# Fitting an antibody to an NLP/P60 family protein

This site posed a problem of mixed chemistry. Hydrophobic side chains on a helix and on strands lay near basic residues and glycine-rich loops, so a binder had to cover nonpolar surface while accommodating positive charge and exposed backbone. The target was a secreted NLP/P60 family protein from Actinomycetes, possibly a single domain of it, and the binder was an antibody Fv.

Target sequence: MGGDGPGSYDCSGLTQAAWRSAGVSLPRTTYTQINAGTRVPRSGLAPGDLVFFYSGVSHVGLYIGGGKMIHAPRPGAPVRVAPIDEMPFAGATRPA

Starting Fv: VH: EVKLQESGGGLVQPGGSLKLSCATSGFTDIYAIMYWVRQTPEKRLEWVAYIVSFLFYTYYPDTVKGRFTISRDNAKNTLYLQMSRLKSEDTAMYYCARWELIDEKDYWGQGTTVTVSS VL: DIVLTQSPSSLSASLGDTITITCHASQNILSYLSWYQQKPGNIPKLLIYKTSNLYTGVPSRFSGSGSGTGFTLTISSLQPEDIATYYCQQDDLNPMTFGGGTKLEIK

A model of the two together, with the target as the first chain:
């Protein structure tokens, strides 16, 4: 998993930063984040939910509504908006 | 009316410091990235800092890391660039810019000039 | 850092011409390539983002193409207001980087 320090984001570092600004401390990795709240079905997604992808749960994004998320597509990449349908959905979690 | 306006540029000696401001108005969407981009006298464009507007996460290239700090004050709708240990190669026009992630809109201010000279 | 190399560094063309400007990336940047126009004395303005998406308000005589490491800006039916320097810019990997620019003159 890439850096979560100054000058870069990876996917789970972005979600940590988003929820830390709301006062919630998420664990560092996708594997631990998927268990860091109440599981949410795809049909019940709301803005702020974490969405996870691939059978290995190797990617996470921040849902913003309208079928879209904000994510860091790979280590070192800028933050972007993408449809959640671009990747194979693996689950969702609502923190705190 | 959406606007970005930079201020705070000027003449400074090597080793000195400046704080640039970018006043913002008219923006309603929180999902944005704010940037500082500089243009050298040779007309080269360089990103020098960015911040995700709804987070406090920032990025700096190695050329300015440790010397420049981007920050924001939401109550004043103002983005800042604190520059320290300035060098002659930091001489440039400094632009404030904003990319809106959802609406895909690009905004730039008019720039403020920083000259580092003894 | 990803280096963007623009070609040519300058060119001169006639009104009504079609011209192309190329941008080569030192590594694969997928489709994350934008084009900016900077007229003399003015700020840079976005023309095209994500390789081929025409930014709002930009005339359709501007178009972009490419993928991976090779990208092209095409300007058809050149107009006097197209006198400018054109920059490519990548945002696939931080730090975001710009090409060196292509100065267009109209003779």
């Amino acid at each position: 998993m890439g850096g979560d320090g100054p000058g870069s984001y990876d996917c789970s570092g972005l979600t940590q930063a988003a929820w830390r600004s709301a006062g919630v401390s998420l664990p560092r990795t996708t594997y631990t984040q998927i268990n860091a709240g109440t599981r949410v079905p795809r049909s019940g997604l709301a803005p702020g939910d974490l969405v996870f992808f691939y059978s290995g749960v190797s990617h996470v994004g921040l849902y913003i509504g309208g079928g879209k998320m904000i994510h860091a597509p790979r280590p070192g990449a800028p933050v972007r908006v993408a449809p959640i349908d671009e990747m194979p959905f693996a689950g969702a979690t609502r923190p705190a | 009316e959406v606007k970005l306006q930079e201020s705070g540029g000027g003449l400074v000696q090597p080793g000195g410091s400046l704080k640039l401001s970018c006043a913002t108005s008219g923006f309603t969407d929180i999902y944005a990235i704010m940037y500082w981009v500089r243009q050298t006298p040779e007309k080269r464009l360089e990103w020098v800092a960015y911040i995700v507007s709804f987070l406090f996460y920032t990025y700096y290239p190695d050329t300015v890391k440790g010397r420049f700090t981007i920050s924001r004050d939401n109550a004043k709708n103002t983005l800042y660039l604190q520059m320290s240990r300035l060098k002659s190669e930091d001489t440039a026009m400094y632009y404030c810019a904003r990319w809106e992630l959802i609406d895909e809109k690009d905004y730039w201010g008019q720039g403020t000039t920083v000259t580092v000279s003894s | 850092d990803i280096v963007l190399t623009q070609s040519p560094s300058s060119l001169s063309a006639s009104l009504g011409d079609t011209i192309t400007i190329t941008c080569h990336a030192s590594q694969n940047i997928l489709s994350y390539l934008s084009w900016y126009q900077q007229k003399p004395g003015n700020i840079p303005k976005l023309l095209i983002y994500k390789t081929s998406n025409l930014y709002t308000g930009v005339p359709s005589r501007f178009s972009g193409s490419g993928s991976g490491t090779g990208f092209t800006l095409t300007i058809s039916s050149l107009q006097p207001e197209d006198i400018a320097t054109y920059y490519c810019q990548q945002d696939d990997l931080n730090p975001m980087t710009f090409g060196g620019g292509t100065k267009l003159e109209i003779k």

All structures and binding changes were computed, and none was measured in the lab. Numbering is sequential along each chain. Antibody residues carry VH or VL, and unprefixed residues belong to the target. Each candidate was compared with the parent sequence, the best design up to that point.

## CDR-H2 and its neighbouring loops

VH p.Leu55Phe/p.Leu101Tyr was expected to leave binding about the same. In CDR-H2, VH Leu55 had rested on the target's Ala17 and Ala18, and phenylalanine also reached the helix residue Leu14. In CDR-H3, VH Tyr101 kept leucine's contacts with Val79, Arg80 and Val81 and added a hydrogen bond to the Val79 backbone. Both places apparently had room for a ring, but extra contacts brought no gain, and the starting design remained the parent sequence.

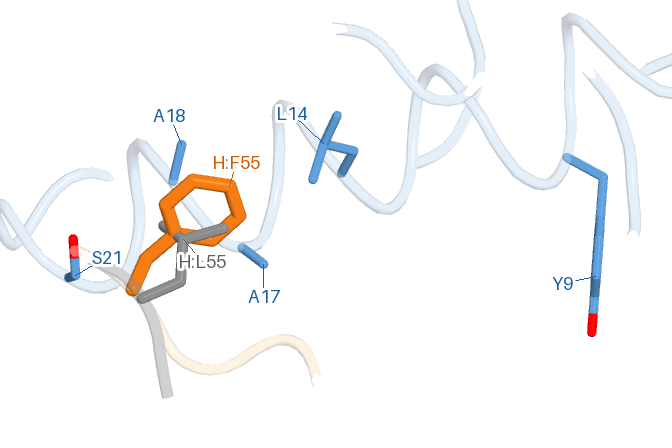
VH p.Leu55Phe is shown near Leu14, Ala17 and Ala18, with the old side chain gray, the new one orange and target residues blue. In every panel, a dashed line is a polar contact in that particular model; the discussion ignores those that don't recur across predictions.

The candidate VH p.Tyr57Arg with VL p.Asn28Glu was expected to hurt. VH Tyr57 in CDR-H2 had made no lasting contact, and VL Asn28 in CDR-L1 had only grazed Arg74. The variant could not be placed confidently on the target, and such sparse original contacts did not explain why. It was dropped.

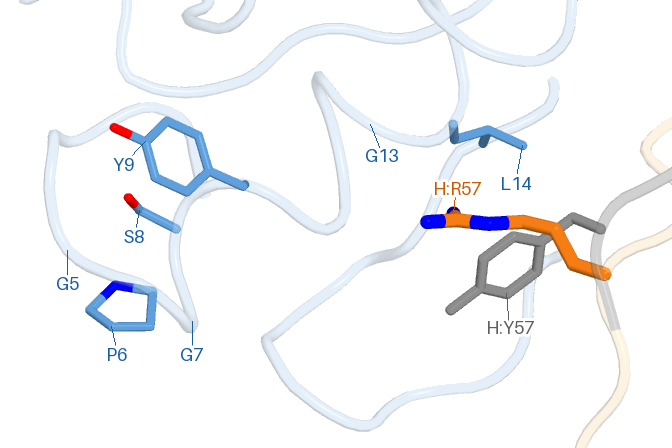
VH p.Tyr57Arg is shown beside the target's Pro6, Gly7, Ser8 and Tyr9.

## The arginines and the hydrophobic strands

No real change was expected from VH p.Ile102Val with VL p.Leu93Arg. Shortening VH Ile102 in CDR-H3 reduced its packing on Ile64 to glancing contact with Ile64 and Val81. In CDR-L3, VL Leu93 had lain against Arg74 and Gly76, whereas arginine put a positive charge close to Arg74. Both changes looked unfavorable, so the contacts did not account for the tolerance. Neither was kept.

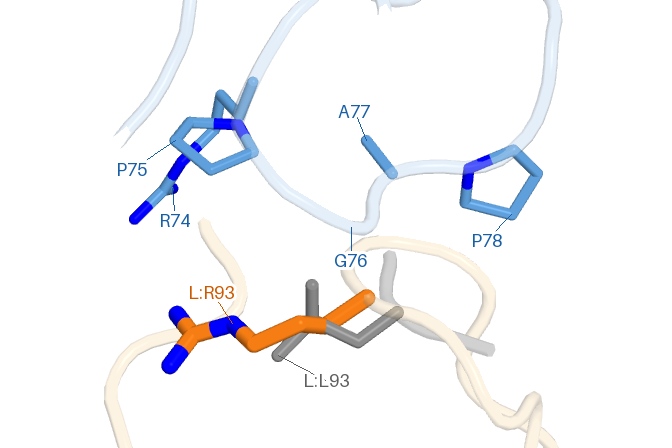
VL p.Leu93Arg is shown against the target loop from Arg74 to Pro78.

VH p.Tyr50Lys with VL p.Tyr32Thr/p.Asp91Glu was expected to hurt badly. VH Tyr50 in CDR-H2 had brushed Pro78 and Val79. VL Tyr32 in CDR-L1 had packed against Arg80, which VL Asp91 in CDR-L3 held through a salt bridge and a backbone hydrogen bond. No reliable binding arrangement emerged for the variant. Removing the ring and lengthening the acid may have disturbed the fit around Arg80, though the new lysine could equally have been responsible. The candidate was rejected.

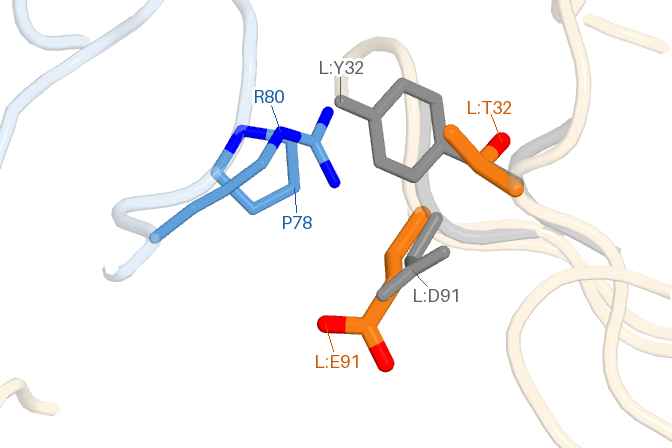
VL p.Asp91Glu/p.Tyr32Thr, laid onto the earlier design's pose, is shown near Pro78 and Arg80.

For VH p.Tyr31Ile/p.Ile102Leu, binding was expected to hold steady. VH Tyr31 in CDR-H1 had spanned the strand residues Ile64 and Ile70, but isoleucine reached only Ile70. VH Leu102, like valine before it, merely skimmed Ile64 and Val81. The exact shape of these hydrophobic side chains seemed to matter little, and the parent sequence stayed.

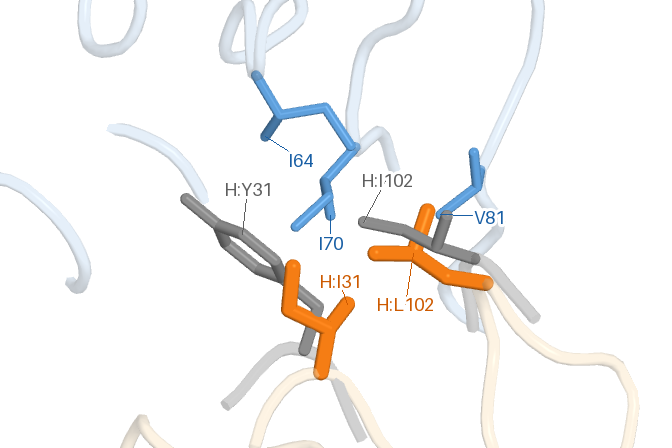
VH p.Tyr31Ile/p.Ile102Leu is shown with the target's Ile64, Ile70 and Val81.

Combining VH p.Phe54Leu with VL p.Tyr32Asp/p.Asn94Asp was expected to hurt greatly. VH Phe54 in CDR-H2 had covered Ile70, and VL Tyr32 had flanked Arg80. VL Asn94 in CDR-L3 had packed on Pro78 and hydrogen-bonded to the Gly76 backbone through both its main chain and its side chain. Aspartate lacks asparagine's amide donor, which was one possible cause, but the modelled complex was too uncertain to assign blame. All three mutations were discarded.

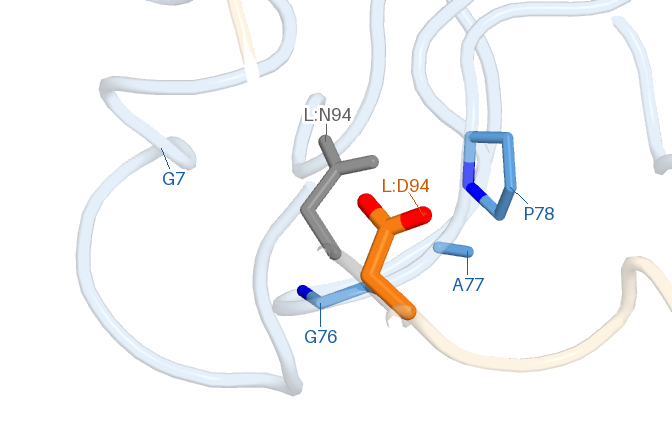
VL p.Asn94Asp is shown near the target's Gly76, Ala77 and Pro78.

VL p.Leu93Arg/p.Met96Leu, both in CDR-L3, was expected to make little difference. VL Arg93 again sat near the like charge of Arg74, while VL Leu96 packed on Pro78, which methionine had hardly reached. Elsewhere, the VL Asp91 salt bridge disappeared, along with VH Leu55's contact with Ala17 and VH Leu101's with Val79. Gains and losses may have cancelled, and the pair was not adopted.

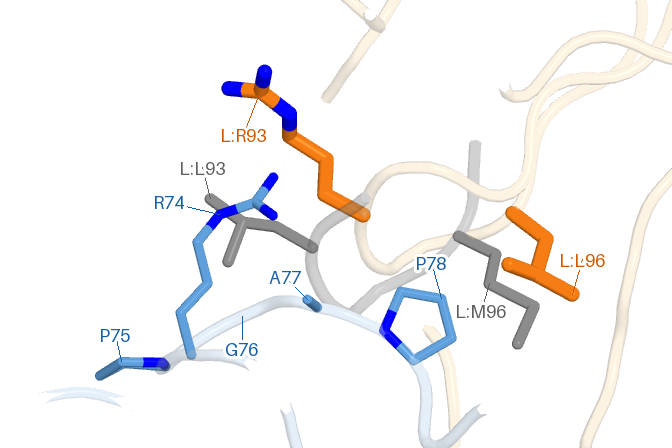
VL p.Leu93Arg/p.Met96Leu is shown alongside Arg74, Gly76 and Pro78.

VH p.Tyr57His with VL p.Asn28Asp/p.Tyr32Glu was expected to neither help nor hurt. Neither VH His57 nor VL Asp28 engaged the target steadily. VL Glu32 kept tyrosine's packing on Arg80 and added a salt bridge, but VL Asp92 lost its backbone hydrogen bond to that arginine and VH Tyr31 left Ile64. A ring at VL position 32 therefore seemed dispensable in this combination, although the parent sequence was retained.

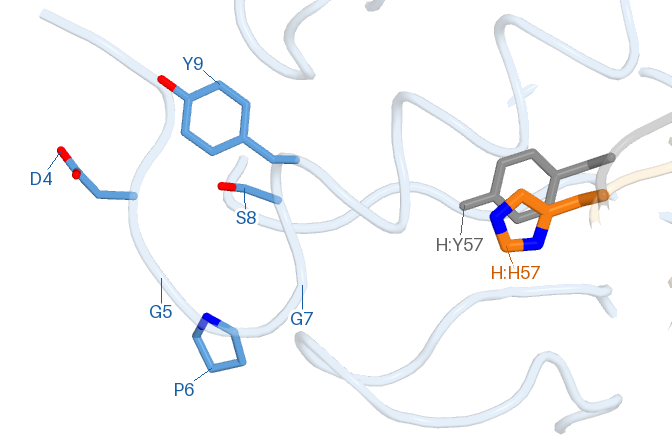
VH p.Tyr57His is shown beside the target loop from Asp4 to Tyr9.

## CDR-H3 and the strand surface

The pairing of VH p.Leu101Pro with VL p.Met96Leu was expected to help. The antibody shifted on the target. VH Pro101 kept leucine's contact with Val81, gave up Val79 and Arg80, and hydrogen-bonded through its backbone to Lys68. That lysine also gained a backbone hydrogen bond from VH Ile102 and a salt bridge with VH Glu104. VL Leu96 again settled on Pro78, and VH Leu55 traded Ala17 for Leu14, while the VL Asp91 salt bridge and VH Tyr31's contact with Ile70 were lost.

Proline restricts the backbone and may have held CDR-H3 in a shape suited to Lys68, but it was never tested alone. This candidate became the parent sequence.

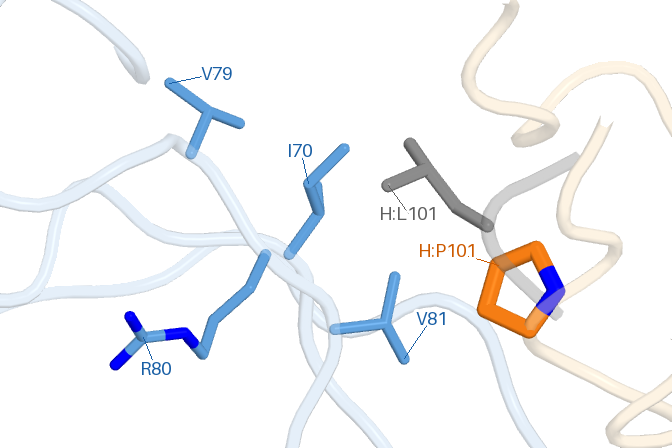
VH p.Leu101Pro is shown with the target's Ile70, Val79, Arg80 and Val81.

With VH p.Phe54Asn/p.Trp99Glu and VL p.Tyr32Trp, binding was expected to stay much as it was. VH Phe54 had by now moved onto Leu62; asparagine only brushed Ser21, but VH Tyr31 and VH Leu55 took up contact with Leu62, perhaps compensating. In CDR-H3, VH Glu99 grazed Val81 where tryptophan had made no steady contact. VL Trp32 lay on Arg80 as tyrosine had, and VL Asp92 lost its backbone bond there. The set was not kept.

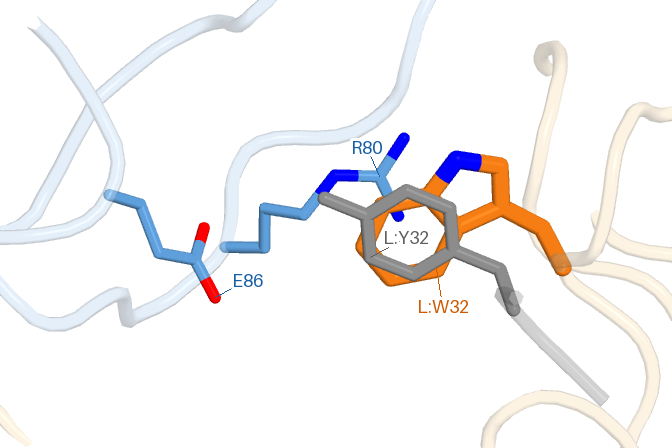
VL p.Tyr32Trp is shown near the target's Arg80 and Glu86.

VH p.Phe54Asn/p.Ile102His was expected to help. VH Asn54 gave up the Leu62 contact without finding another. VH His102 kept isoleucine's packing on Ile64 and, in place of the backbone bond to Lys68, hydrogen-bonded to the backbone of Ile64 and Gly65. VH Pro101 also reached Ile64, and VH Tyr31 regained Ile70.

An imidazole ring can both cover nonpolar surface and bond to exposed backbone, which the aliphatic side chains tried here could not do. That made histidine the likelier contributor, though it was not isolated. Both mutations entered the parent sequence.

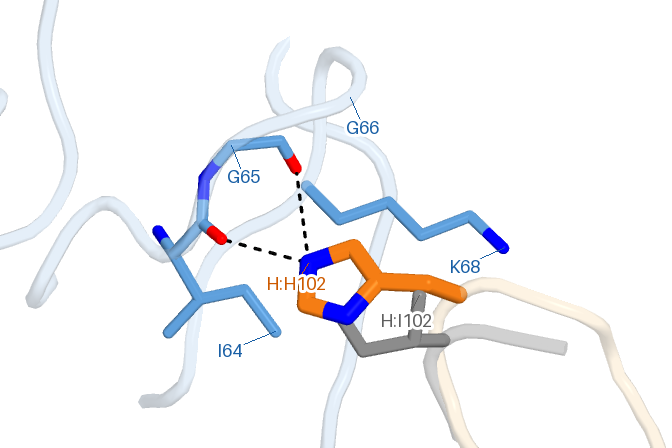
VH p.Ile102His is shown beside the target's Ile64, Gly65 and Lys68.

VH p.Glu104Leu with VL p.Tyr32Trp was expected to hurt. Leucine in CDR-H3 could not sustain VH Glu104's salt bridge and scarcely met Lys68. VL Trp32 still packed on Arg80, and the VL Asp91 salt bridge even returned. Since the tryptophan had appeared in a neutral candidate, losing the acid opposite Lys68 was the more plausible cause. The parent sequence stood.

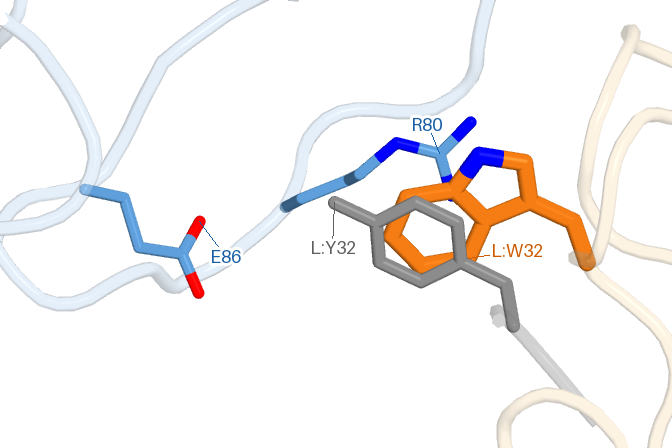
VL p.Tyr32Trp is shown with Arg80 and Glu86 of the target.

## CDR-H2 and the VL loops

The candidate carrying VH p.Ser53Pro/p.Thr58Val and VL p.Leu30Phe was expected to help. In CDR-H2, VH Thr58 had only grazed Pro6, whereas VH Val58 formed a main-chain hydrogen bond with the Gly7 backbone. VH Pro53, like serine, made no steady contact, and VL Phe30 in CDR-L1 brushed Arg74 as leucine had. VH Tyr31 lost Ile70.

Because the new bond used no side-chain atoms, proline or valine may have acted by shaping the loop. Their shares could not be separated from that of VL Phe30, and all three were carried forward.

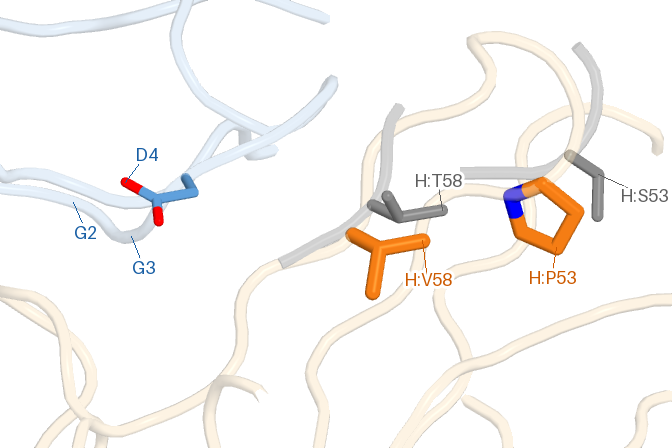
VH p.Thr58Val/p.Ser53Pro is shown with the target's Gly2, Gly3 and Asp4.

VL p.Tyr32Trp/p.Leu93Arg was expected to hurt. Tryptophan preserved the Arg80 contact, but arginine replaced leucine's packing on Arg74, Gly76 and Ala77 with a like charge near Arg74. VL Asp92 gained a backbone bond to Arg74, while VH Tyr57 lost its bond to the Gly7 backbone. Each mutation had been tolerated in earlier combinations, so repulsion alone was an incomplete explanation; the pairing or the changed parent sequence may have mattered. Neither was retained.

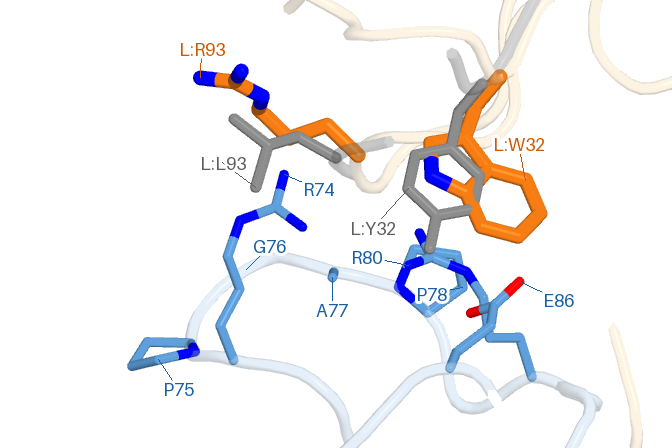
VL p.Leu93Arg/p.Tyr32Trp is shown near Arg74, Gly76, Ala77 and Arg80.

VH p.Leu55Gly with VL p.Tyr32Trp was expected to hurt severely. VH Leu55 had packed against Leu14, Ala18 and Ile70 and bonded through its backbone to Tyr9; glycine kept none of this. VL Trp32 stayed on Arg80, but the antibody shifted, breaking the VH Val58 bond to Gly7 and the VL Asp92 bond to Arg80. New packing by VH Val52, VH Pro53 and VH Phe56 evidently did not compensate. With phenylalanine tolerated earlier, VH position 55 seemed to need hydrophobic bulk. The candidate was set aside.

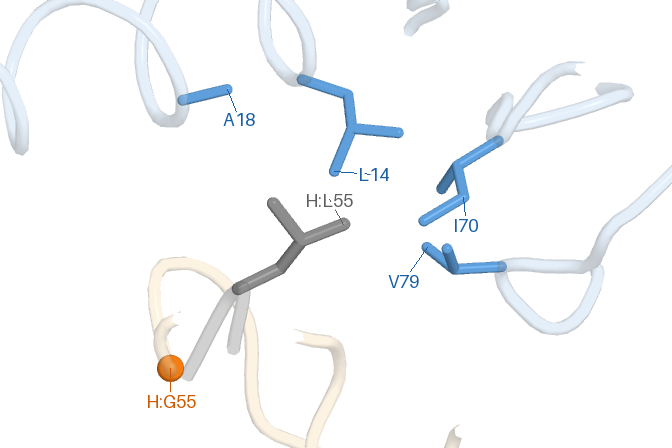
VH p.Leu55Gly is shown with the target's Leu14, Ala18, Ile70 and Val79.

VL p.Asp91Tyr/p.Leu96Gly was expected to hurt substantially. VL Tyr91 kept the backbone bond to Arg80 and added packing, but removed a negative charge near it. VL Gly96 abandoned Pro78, which VH Trp47 contacted instead. The bonds from VH Tyr57 to Gly7 and from VL Asp92 to Arg80 were also lost. Either mutation could have unsettled CDR-L3, and neither was kept.

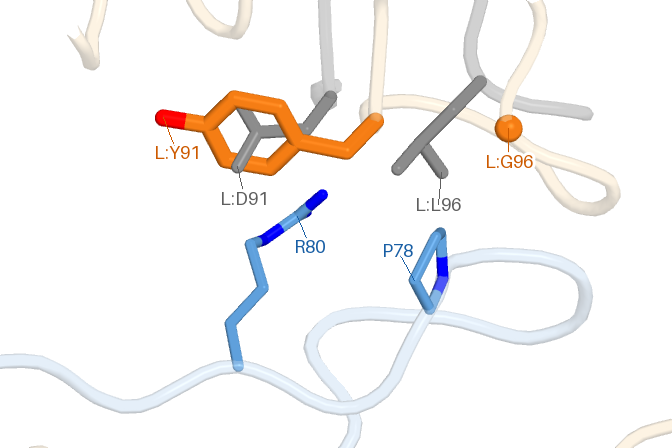
VL p.Asp91Tyr/p.Leu96Gly is shown beside the target's Pro78 and Arg80.

## What this target wants from a binder

The best design carried VH p.Ser53Pro/p.Phe54Asn/p.Thr58Val/p.Leu101Pro/p.Ile102His and VL p.Leu30Phe/p.Met96Leu. It was predicted to bind far better than the starting Fv, with moderate confidence in the modelled interface.

Final Fv: VH: EVKLQESGGGLVQPGGSLKLSCATSGFTDIYAIMYWVRQTPEKRLEWVAYIVPNLFYVYYPDTVKGRFTISRDNAKNTLYLQMSRLKSEDTAMYYCARWEPHDEKDYWGQGTTVTVSS VL: DIVLTQSPSSLSASLGDTITITCHASQNIFSYLSWYQQKPGNIPKLLIYKTSNLYTGVPSRFSGSGSGTGFTLTISSLQPEDIATYYCQQDDLNPLTFGGGTKLEIK

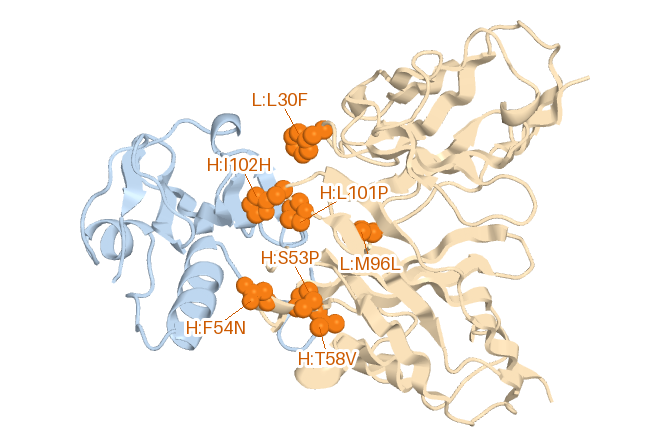
The whole final complex is shown with the target pale blue, the binder pale orange and side chains that differ from the start as orange spheres.

In CDR-H3, the predictions favored proline at VH 101 against Val81 and Lys68, a ring able to hydrogen-bond at VH 102 beside Ile64 and Gly65, and an acid at VH 104 facing Lys68. In CDR-H2, they favored a sizeable hydrophobic residue at VH 55 for Leu14, Ala18 and Ile70, with VH Tyr57 and VH Val58 bonding to the Gly7 backbone and VH Tyr50 against Pro78 and Val79.

On the VL side, the favored design had Tyr32 against Arg80, Asp91 and Asp92 near the target's arginines, Asn94 on the Gly76 backbone, and leucines at 93 and 96 covering the loop from Arg74 to Pro78. VL Lys50 paired with Glu86, though it was never varied.

The predictions argued against glycine at VH 55 or VL 96 and against removing the acid at VH 104 or altering VL Asp91, although each was tested only alongside other mutations. Arginine at VL 93 and tryptophan at VL 32 never appeared in an improved candidate. Larger side chains alone did not predict better binding; the expected gains came with new hydrogen bonds involving backbone atoms while the main hydrophobic contacts held.